# Shaping a minibinder for a zinc-finger domain protein

The target is a transcription factor zinc-finger domain-containing protein, or possibly one domain of it. Its binding site combines largely nonpolar helical surfaces, some acidic residues and neighbouring loops.

Target sequence: MFRKVMQMIQDYAEKKLLDEVFATYLDVQDAAAEMAQVLPCPRCGKLTMKMRLHSNALSRRVPGIMICDQCGTEEALDAMAGKPKDAHEWALVKTYMKGANLK

Starting minibinder, 78 residues: DEDEEIEEIARALRRKIGSGTDKMDVVVVFLKLFDEFLSRRSSSRGSRSSSRRRKRRSRANRKIIRYFIELLQALQAA

Backbone model:
Amino acid sequence: MFRKVMQMIQDYAEKKLLDEVFATYLDVQDAAAEMAQVLPCPRCGKLTMKMRLHSNALSRRVPGIMICDQCGTEEALDAMAGKPKDAHEWALVKTYMKGANLK
Amino acid sequence: DEDEEIEEIARALRRKIGSGTDKMDVVVVFLKLFDEFLSRRSSSRGSRSSSRRRKRRSRANRKIIRYFIELLQALQAA
Repeated sequence: MFRKVMQMIQDYAEKKLLDEVFATYLDVQDAAAEMAQVLPCPRCGKLTMKMRLHSNALSRRVPGIMICDQCGTEEALDAMAGKPKDAHEWALVKTYMKGANLK
Repeated sequence: DEDEEIEEIARALRRKIGSGTDKMDVVVVFLKLFDEFLSRRSSSRGSRSSSRRRKRRSRANRKIIRYFIELLQALQAA
């Protein structure tokens, strides 16, 4: 019983962390565009983003975040199929959640 | 003090990343370091002027983020 409550607390903390991660990434994406630096697509992790940030697709899943055109098409198809991809499955989040230690 | 914080993050970034490090991994290392930075700032209590404190933190945040982009450019040009 009490282990389920601890799991719920951990899930809540993780969601809050991801919200901050994406908020920071939005700022990083804007700064990179301002400074003519292309970042990997946060959804697929590939170097497929266009140089002009706002020529890319706007994510349906994470407000304000730009993703590459292929990922934009996939989000639209997933939404039509009623199977939207959870943000936890994004390459950015998967990489962030790996057990990498920051020594 | 802003400049000290920026230098601290810069040192940690340079320690953790090399010229062969995947760009997504570099971004993630920065995001984790930045989260540690925010955690330290949030444990600092309890000014009644949270709007002014928020503006100062936003300026510091922008400086740190721009420094990261400069570092990323330098590492990838090498």

Nothing here is measured in the laboratory: structures and binding effects alike are computed. Each trial mutates the current lead, the best binder so far, and its mutations carry forward only if the variant takes the lead. Residues belong to the binder unless marked as the target's.

## Trial 1

Could you say whether p.Met24Ile, p.Val28Thr and p.Lys32Ile favour binding? No, they are predicted to be very unfavourable. In the lead, Met24 touches target Pro40, Leu92 and Thr95, while Val28 and Lys32 meet target Tyr96. The variant cannot be placed reliably, so its contacts offer no explanation.

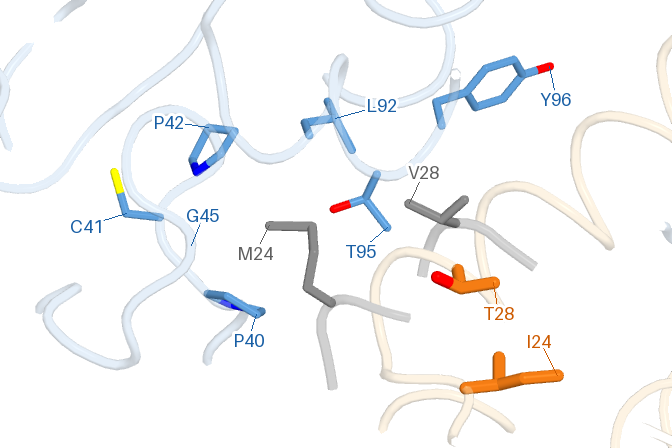
Mutations p.Met24Ile and p.Val28Thr overlaid on the earlier pose near target Pro40, Leu92 and Tyr96, with old side chains gray, new ones orange and target residues blue. These views use one predicted model apiece and draw its polar contacts as dashes; the text counts only contacts that most of the models share.

## Trial 2

Would p.Asp35Asn, p.Arg66Gln and p.Ile69Ser make binding weaker or stronger? Much weaker, the prediction says. Gln66 loses the salt bridge to target Glu34. Where Ile69 covers target Ala31, Ala32, Met35 and Gln37, small, polar serine reaches only the methionine, probably leaving a nonpolar patch underfilled.

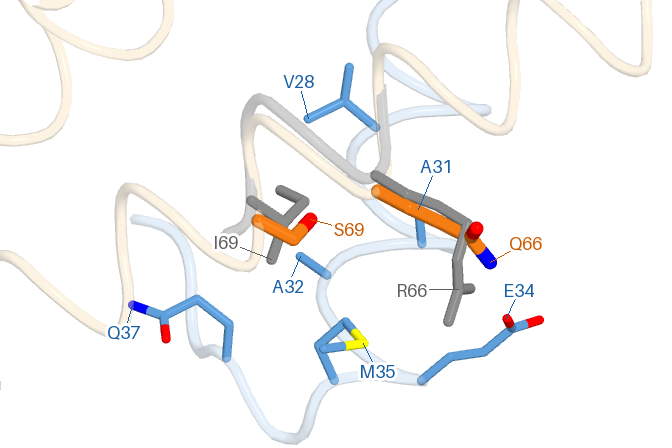
Mutations p.Ile69Ser and p.Arg66Gln near target Ala31, Ala32, Glu34 and Met35.

## Trial 3

What is the verdict on p.Arg15Asp, p.Phe34Leu and p.Ile69Met? Detrimental, as modelled. Leu34 still touches target Thr24, and Met69 trades target Ala31 for target Leu39. Elsewhere, Arg66 loses its salt bridge, which may contribute.

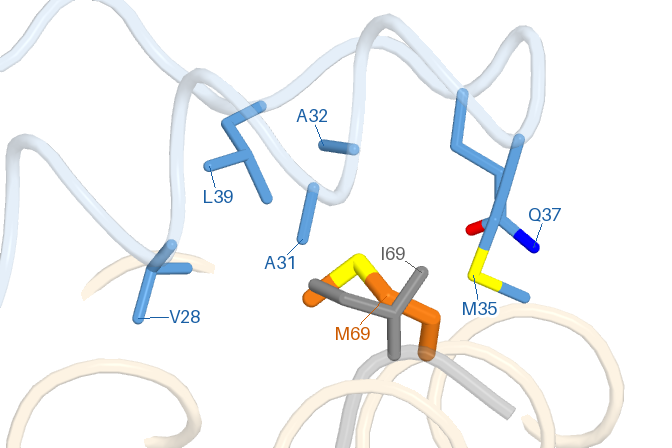
Mutation p.Ile69Met among target Ala32, Met35, Gln37 and Leu39.

## Trial 4

Would you call p.Lys16Glu, p.Lys23Val and p.Ile69Trp favourable? No, the computed result is far worse. The original lysines hydrogen-bond to the target backbone, and tryptophan may be too bulky to replace Ile69. Without a dependable pose, the cause stays uncertain.

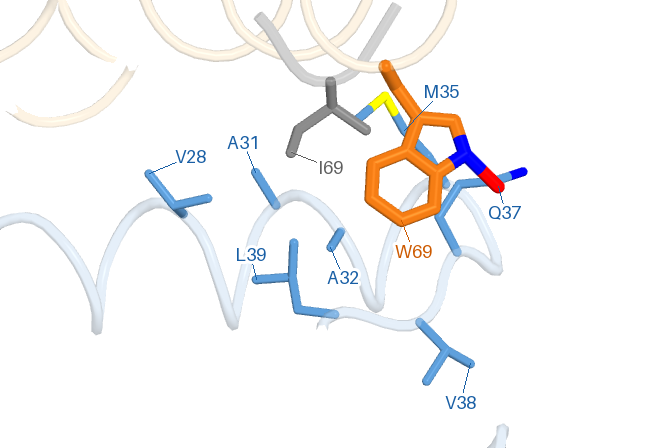
Mutation p.Ile69Trp beside target Ala32, Met35 and Gln37.

## Trial 5

Is binding weaker or stronger with p.Phe30Leu, p.Phe68Ala and p.Gln73His? It is predicted to be far weaker. Both phenylalanines rest against target Val28 in the lead. Losing that aromatic cover could matter, although the variant's placement is unresolved.

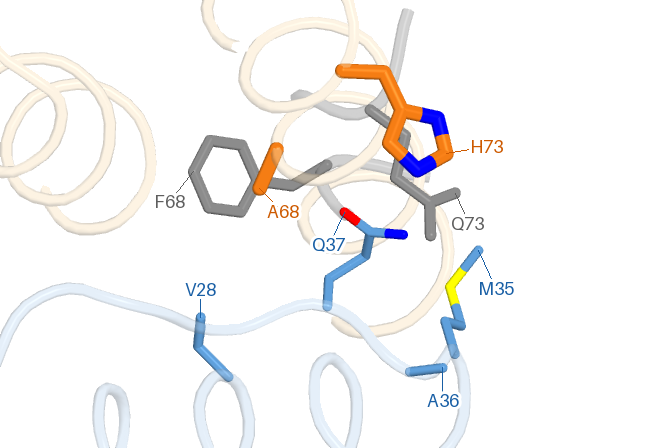
Mutations p.Gln73His and p.Phe68Ala near target Val28, Met35 and Gln37.

## Trial 6

How would you judge p.Asp35Arg, p.Leu38Asp and p.Leu72Asn? Beneficial in the prediction, and this variant becomes the current lead. Asp35, on the second helix, sits near the similarly negative target Glu20. Arginine forms a salt bridge there and also reaches target Leu17. Turning repulsion into attraction plausibly drives the gain, since Asp38 and Asn72 have little contact with the target, but no mutation is tested alone.

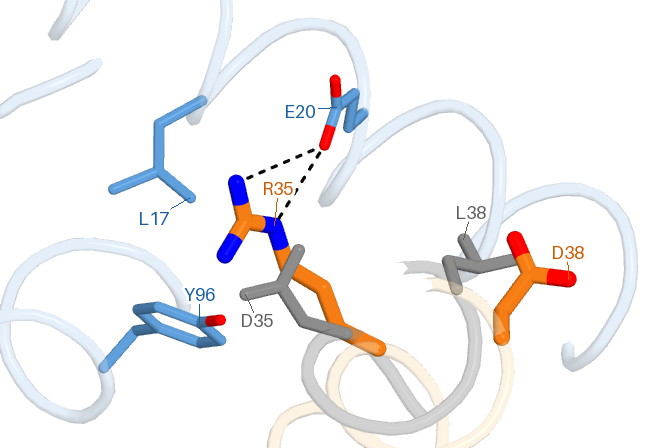
Mutations p.Asp35Arg and p.Leu38Asp near target Leu17, Glu20 and Tyr96.

## Trial 7

Could you say whether p.Lys32Gln, p.Ile69Phe and p.Gln73Tyr help? No, predicted binding suffers greatly. Gln32 keeps the hydrogen bond to the backbone of target Tyr96 but lacks lysine's charge. Phe69 spreads onto target Val28 while Phe68 loses that contact, suggesting crowding.

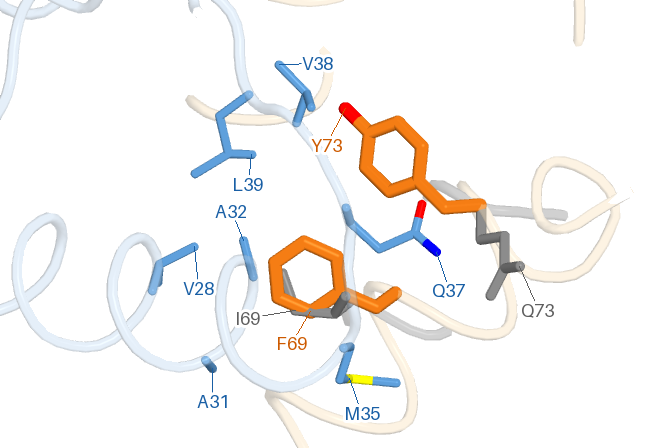
Mutations p.Ile69Phe and p.Gln73Tyr near target Val28, Met35 and Gln37.

## Trial 8

Would p.Met24Ile, p.Ile64Leu and p.Gln73Ala weaken binding or strengthen it? They strengthen it in the prediction, and all three join the current lead. Ile24 holds target Pro40 and Leu92 with a less flexible side chain, Ala73 still touches target Gln37, and Leu64 makes no lasting contact. No new contact explains the gain. The p.Met24Ile mutation also appears in trial 1, so its context evidently matters.

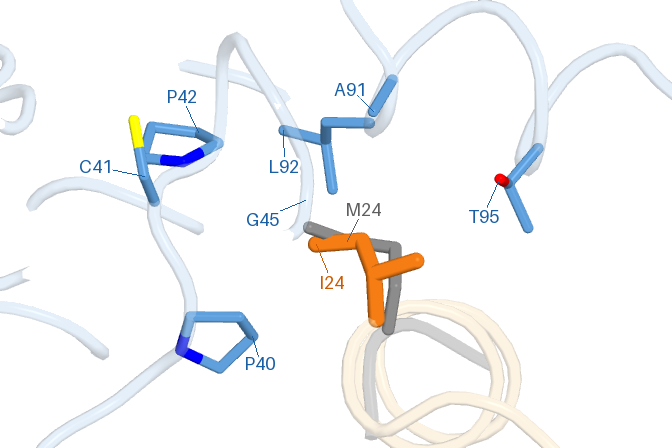
Mutation p.Met24Ile beside target Pro40, Leu92 and Thr95.

## Trial 9

Your verdict on p.Lys23Asp, p.Phe34Tyr and p.Ile65Val? Detrimental, by computation. Each keeps its target partners, so the contacts leave the decline unexplained. Charge reversal at position 23 is one possibility.

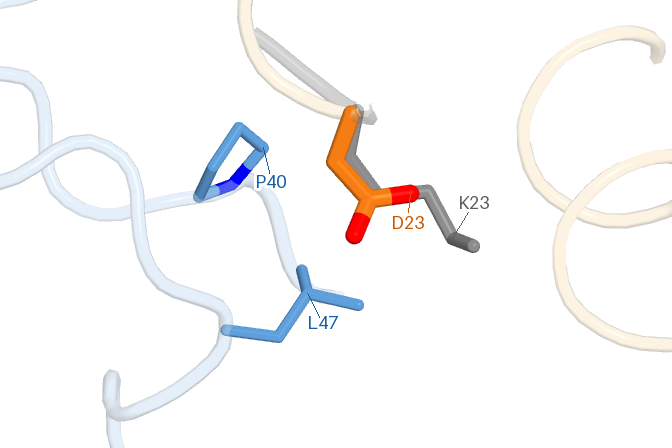
Mutation p.Lys23Asp beside target Pro40 and Leu47.

## Trial 10

Are p.Lys23Ile, p.Ile24Trp and p.Lys32Tyr favourable changes? No, they are modelled as strongly unfavourable. Trp24 adds a hydrogen bond to the backbone of target Gly45, and Tyr32 adds one to that of target Ala100. However, Ile23 loses target Leu47 and Val27 loses target Pro40. The larger rings may gain contacts at the expense of overall fit.

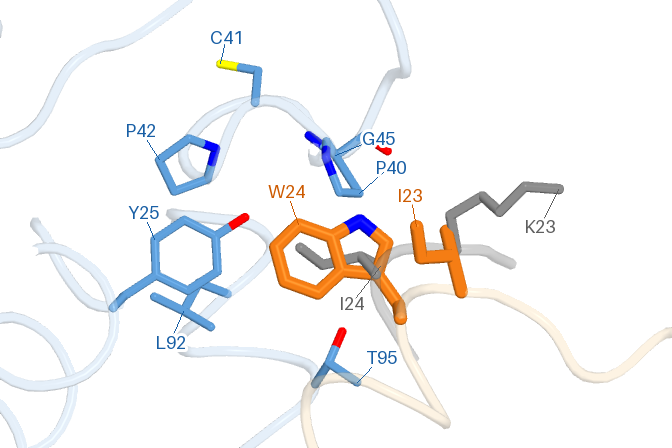
Mutations p.Ile24Trp and p.Lys23Ile near target Tyr25, Pro40, Gly45 and Leu92.

## Trial 11

Do p.Val28Ile, p.Phe34Met and p.Phe68Lys give weaker or stronger binding? Far weaker binding is expected. The lead's Val28 lies against target Thr95 and Tyr96, and its Phe68 against target Val28. A charge may suit that last, nonpolar spot poorly, but no trustworthy pose emerges to check.

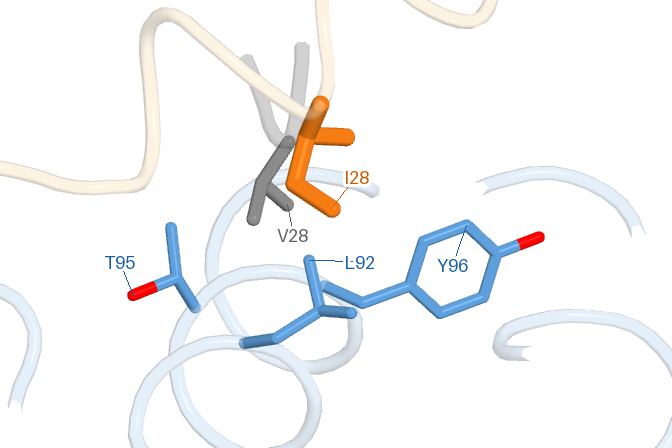
Mutation p.Val28Ile beside target Leu92, Thr95 and Tyr96.

## Trial 12

What is the verdict on p.Asp3Glu, p.Ala12Glu and p.Lys32Pro? Severely detrimental, as predicted. Positions 3 and 12 make no consistent target contact. Pro32 still touches target Tyr96 but loses the hydrogen bond, and proline, lacking a backbone amide hydrogen, may distort the second helix.

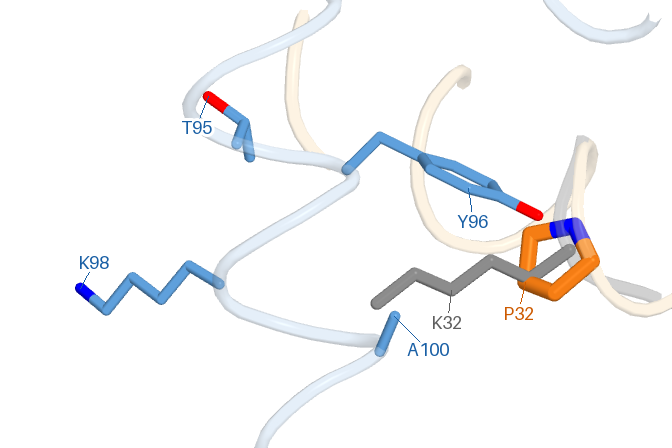
Mutation p.Lys32Pro near target Tyr96 and Ala100.

## Trial 13

Could you say whether p.Asp25Glu, p.Lys63Glu and p.Ile69Val are favourable? They are neutral in the prediction, so the current lead stays. Glu25 settles against target Thr95, and Glu63 remains off the interface. Val69 retains isoleucine's partners, suggesting that a compact side chain branched near the backbone suits this patch.

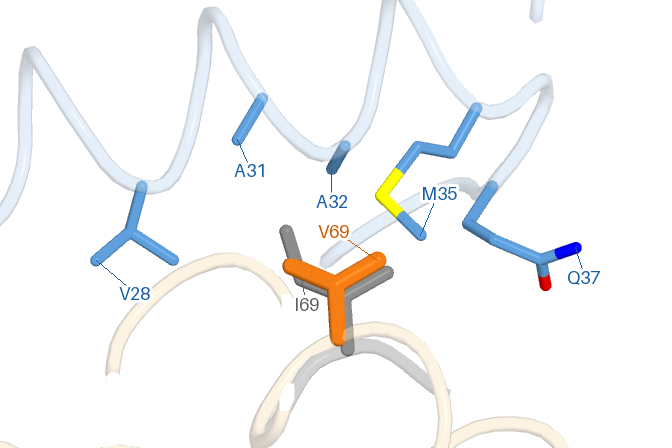
Mutation p.Ile69Val among target Ala31, Ala32, Met35 and Gln37.

## Trial 14

Would p.Val28Arg, p.Arg35Tyr and p.Glu70Asn make binding weaker or stronger? Weaker, the model suggests. Arg28 hydrogen-bonds to the backbone of target Ala91 but gives up valine's packing. Target Tyr96 also loses its contact with Leu31 and its hydrogen bond from Lys32, while Tyr35 cannot keep the salt bridge.

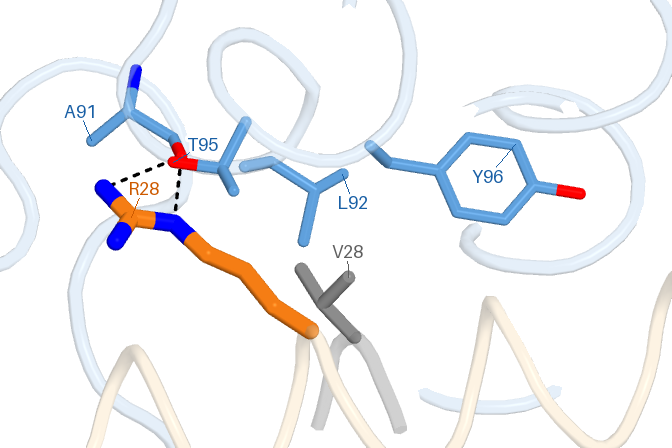
Mutation p.Val28Arg near target Ala91, Thr95 and Tyr96.

## Trial 15

How would you judge p.Ile24Phe, p.Arg35Ile and p.Ile69Phe? Highly detrimental to predicted binding. Ile35 finds nonpolar contacts but forfeits the charge pairing with target Glu20. Both rings spread widely, while Lys23 loses target Pro40 and Phe68 again loses target Val28, consistent with bulk displacing neighbours.

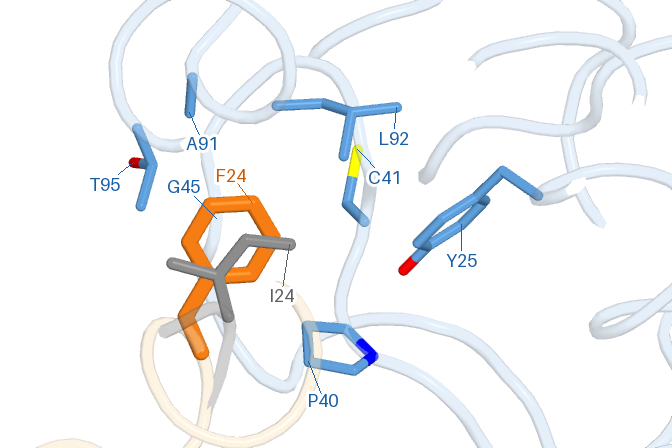
Mutation p.Ile24Phe among target Pro40, Gly45, Ala91 and Leu92.

## Trial 16

Would you consider p.Lys32Phe, p.Arg35Leu and p.Ile65Phe favourable? No, they are computed to be far worse. Phe32 drops the hydrogen bond to target Tyr96, and Leu35 drops the salt bridge. Wider packing by Phe65, across target Thr24, Asp27 and Val28, apparently cannot compensate.

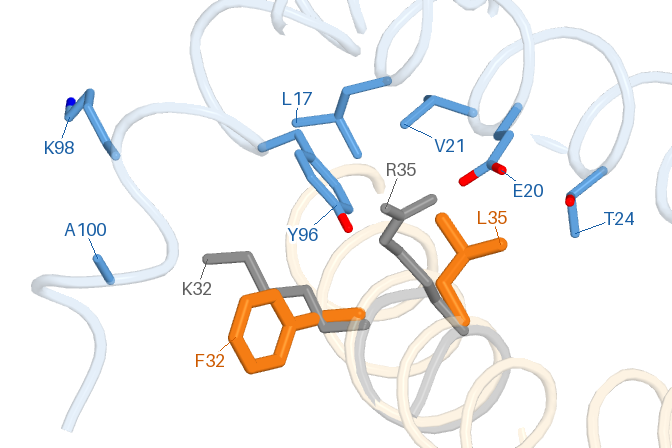
Mutations p.Arg35Leu and p.Lys32Phe near target Glu20, Val21 and Tyr96.

## Trial 17

Is binding weaker or stronger with p.Phe30Ile, p.Lys32His and p.Ile69Leu? Much weaker, as modelled. Histidine is shorter than lysine, and leucine branches differently from isoleucine, but the complex is too uncertain to show whether either matters.

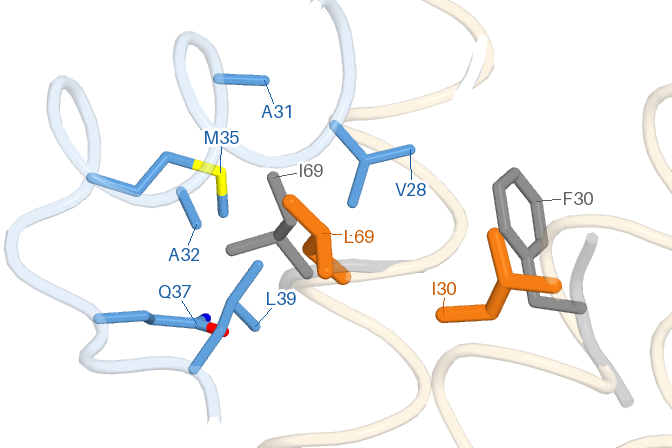
Mutations p.Ile69Leu and p.Phe30Ile near target Val28, Ala32 and Met35.

## Trial 18

Your verdict on p.Val28Asp, p.Leu31Gly and p.Arg35Asn? Very detrimental, according to the prediction. These mutations remove nonpolar side chains that meet target Tyr96, along with the charge facing target Glu20. Glycine may also loosen the helix, though no reliable pose supports a specific explanation.

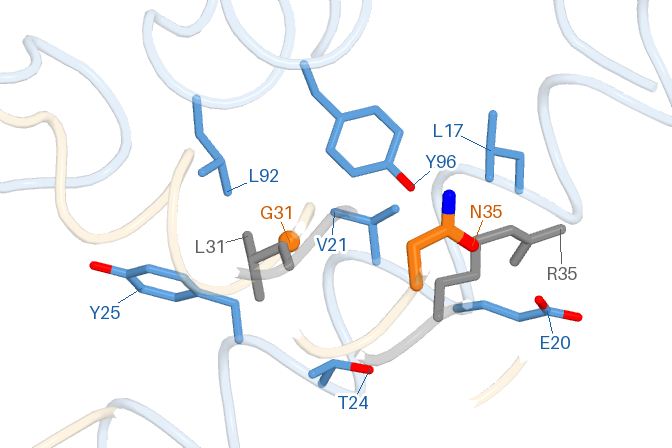
Mutations p.Arg35Asn and p.Leu31Gly overlaid on the earlier pose near target Glu20, Thr24 and Tyr96.

## What this target wants from a binder

The best predicted design comes from trial 8. It improves on the start and carries p.Met24Ile, p.Asp35Arg, p.Leu38Asp, p.Ile64Leu, p.Leu72Asn and p.Gln73Ala.

Final sequence: DEDEEIEEIARALRRKIGSGTDKIDVVVVFLKLFREFDSRRSSSRGSRSSSRRRKRRSRANRKLIRYFIELNAALQAA

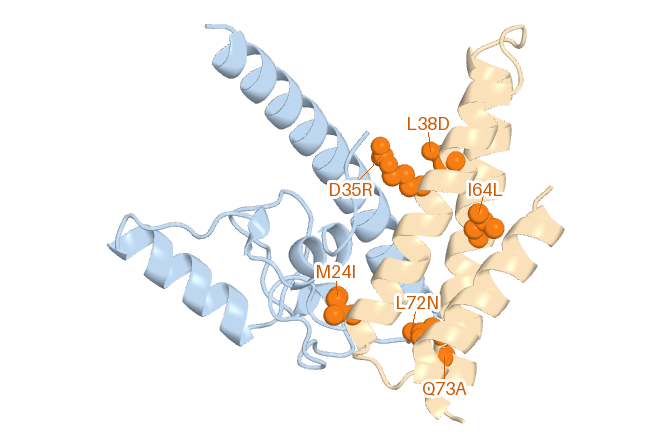
The whole final complex, with the target pale blue, the binder pale orange and side chains that differ from the start as orange spheres.

Because mutations arrive in groups, individual preferences are inferences. On the second helix, the predictions favour moderately sized nonpolar side chains: Ile24 and Val27 at target Pro40, and Val28 and Leu31 at target Tyr96. Aromatic Phe34 covers target Thr24. Long, positive side chains complete this face, with Lys23 against target Pro40 and Leu47, Lys32 bonding to the backbone of target Tyr96, and Arg35 pairing with target Glu20.

On the third helix, the predictions favour Ile65 and Phe68 against target Val28, Arg66 opposite target Glu34, and isoleucine or valine at position 69. They disfavour variants with large rings at 24 or 69, replacements for Val28 or Lys32, or loss of Arg35, even when new contacts appear.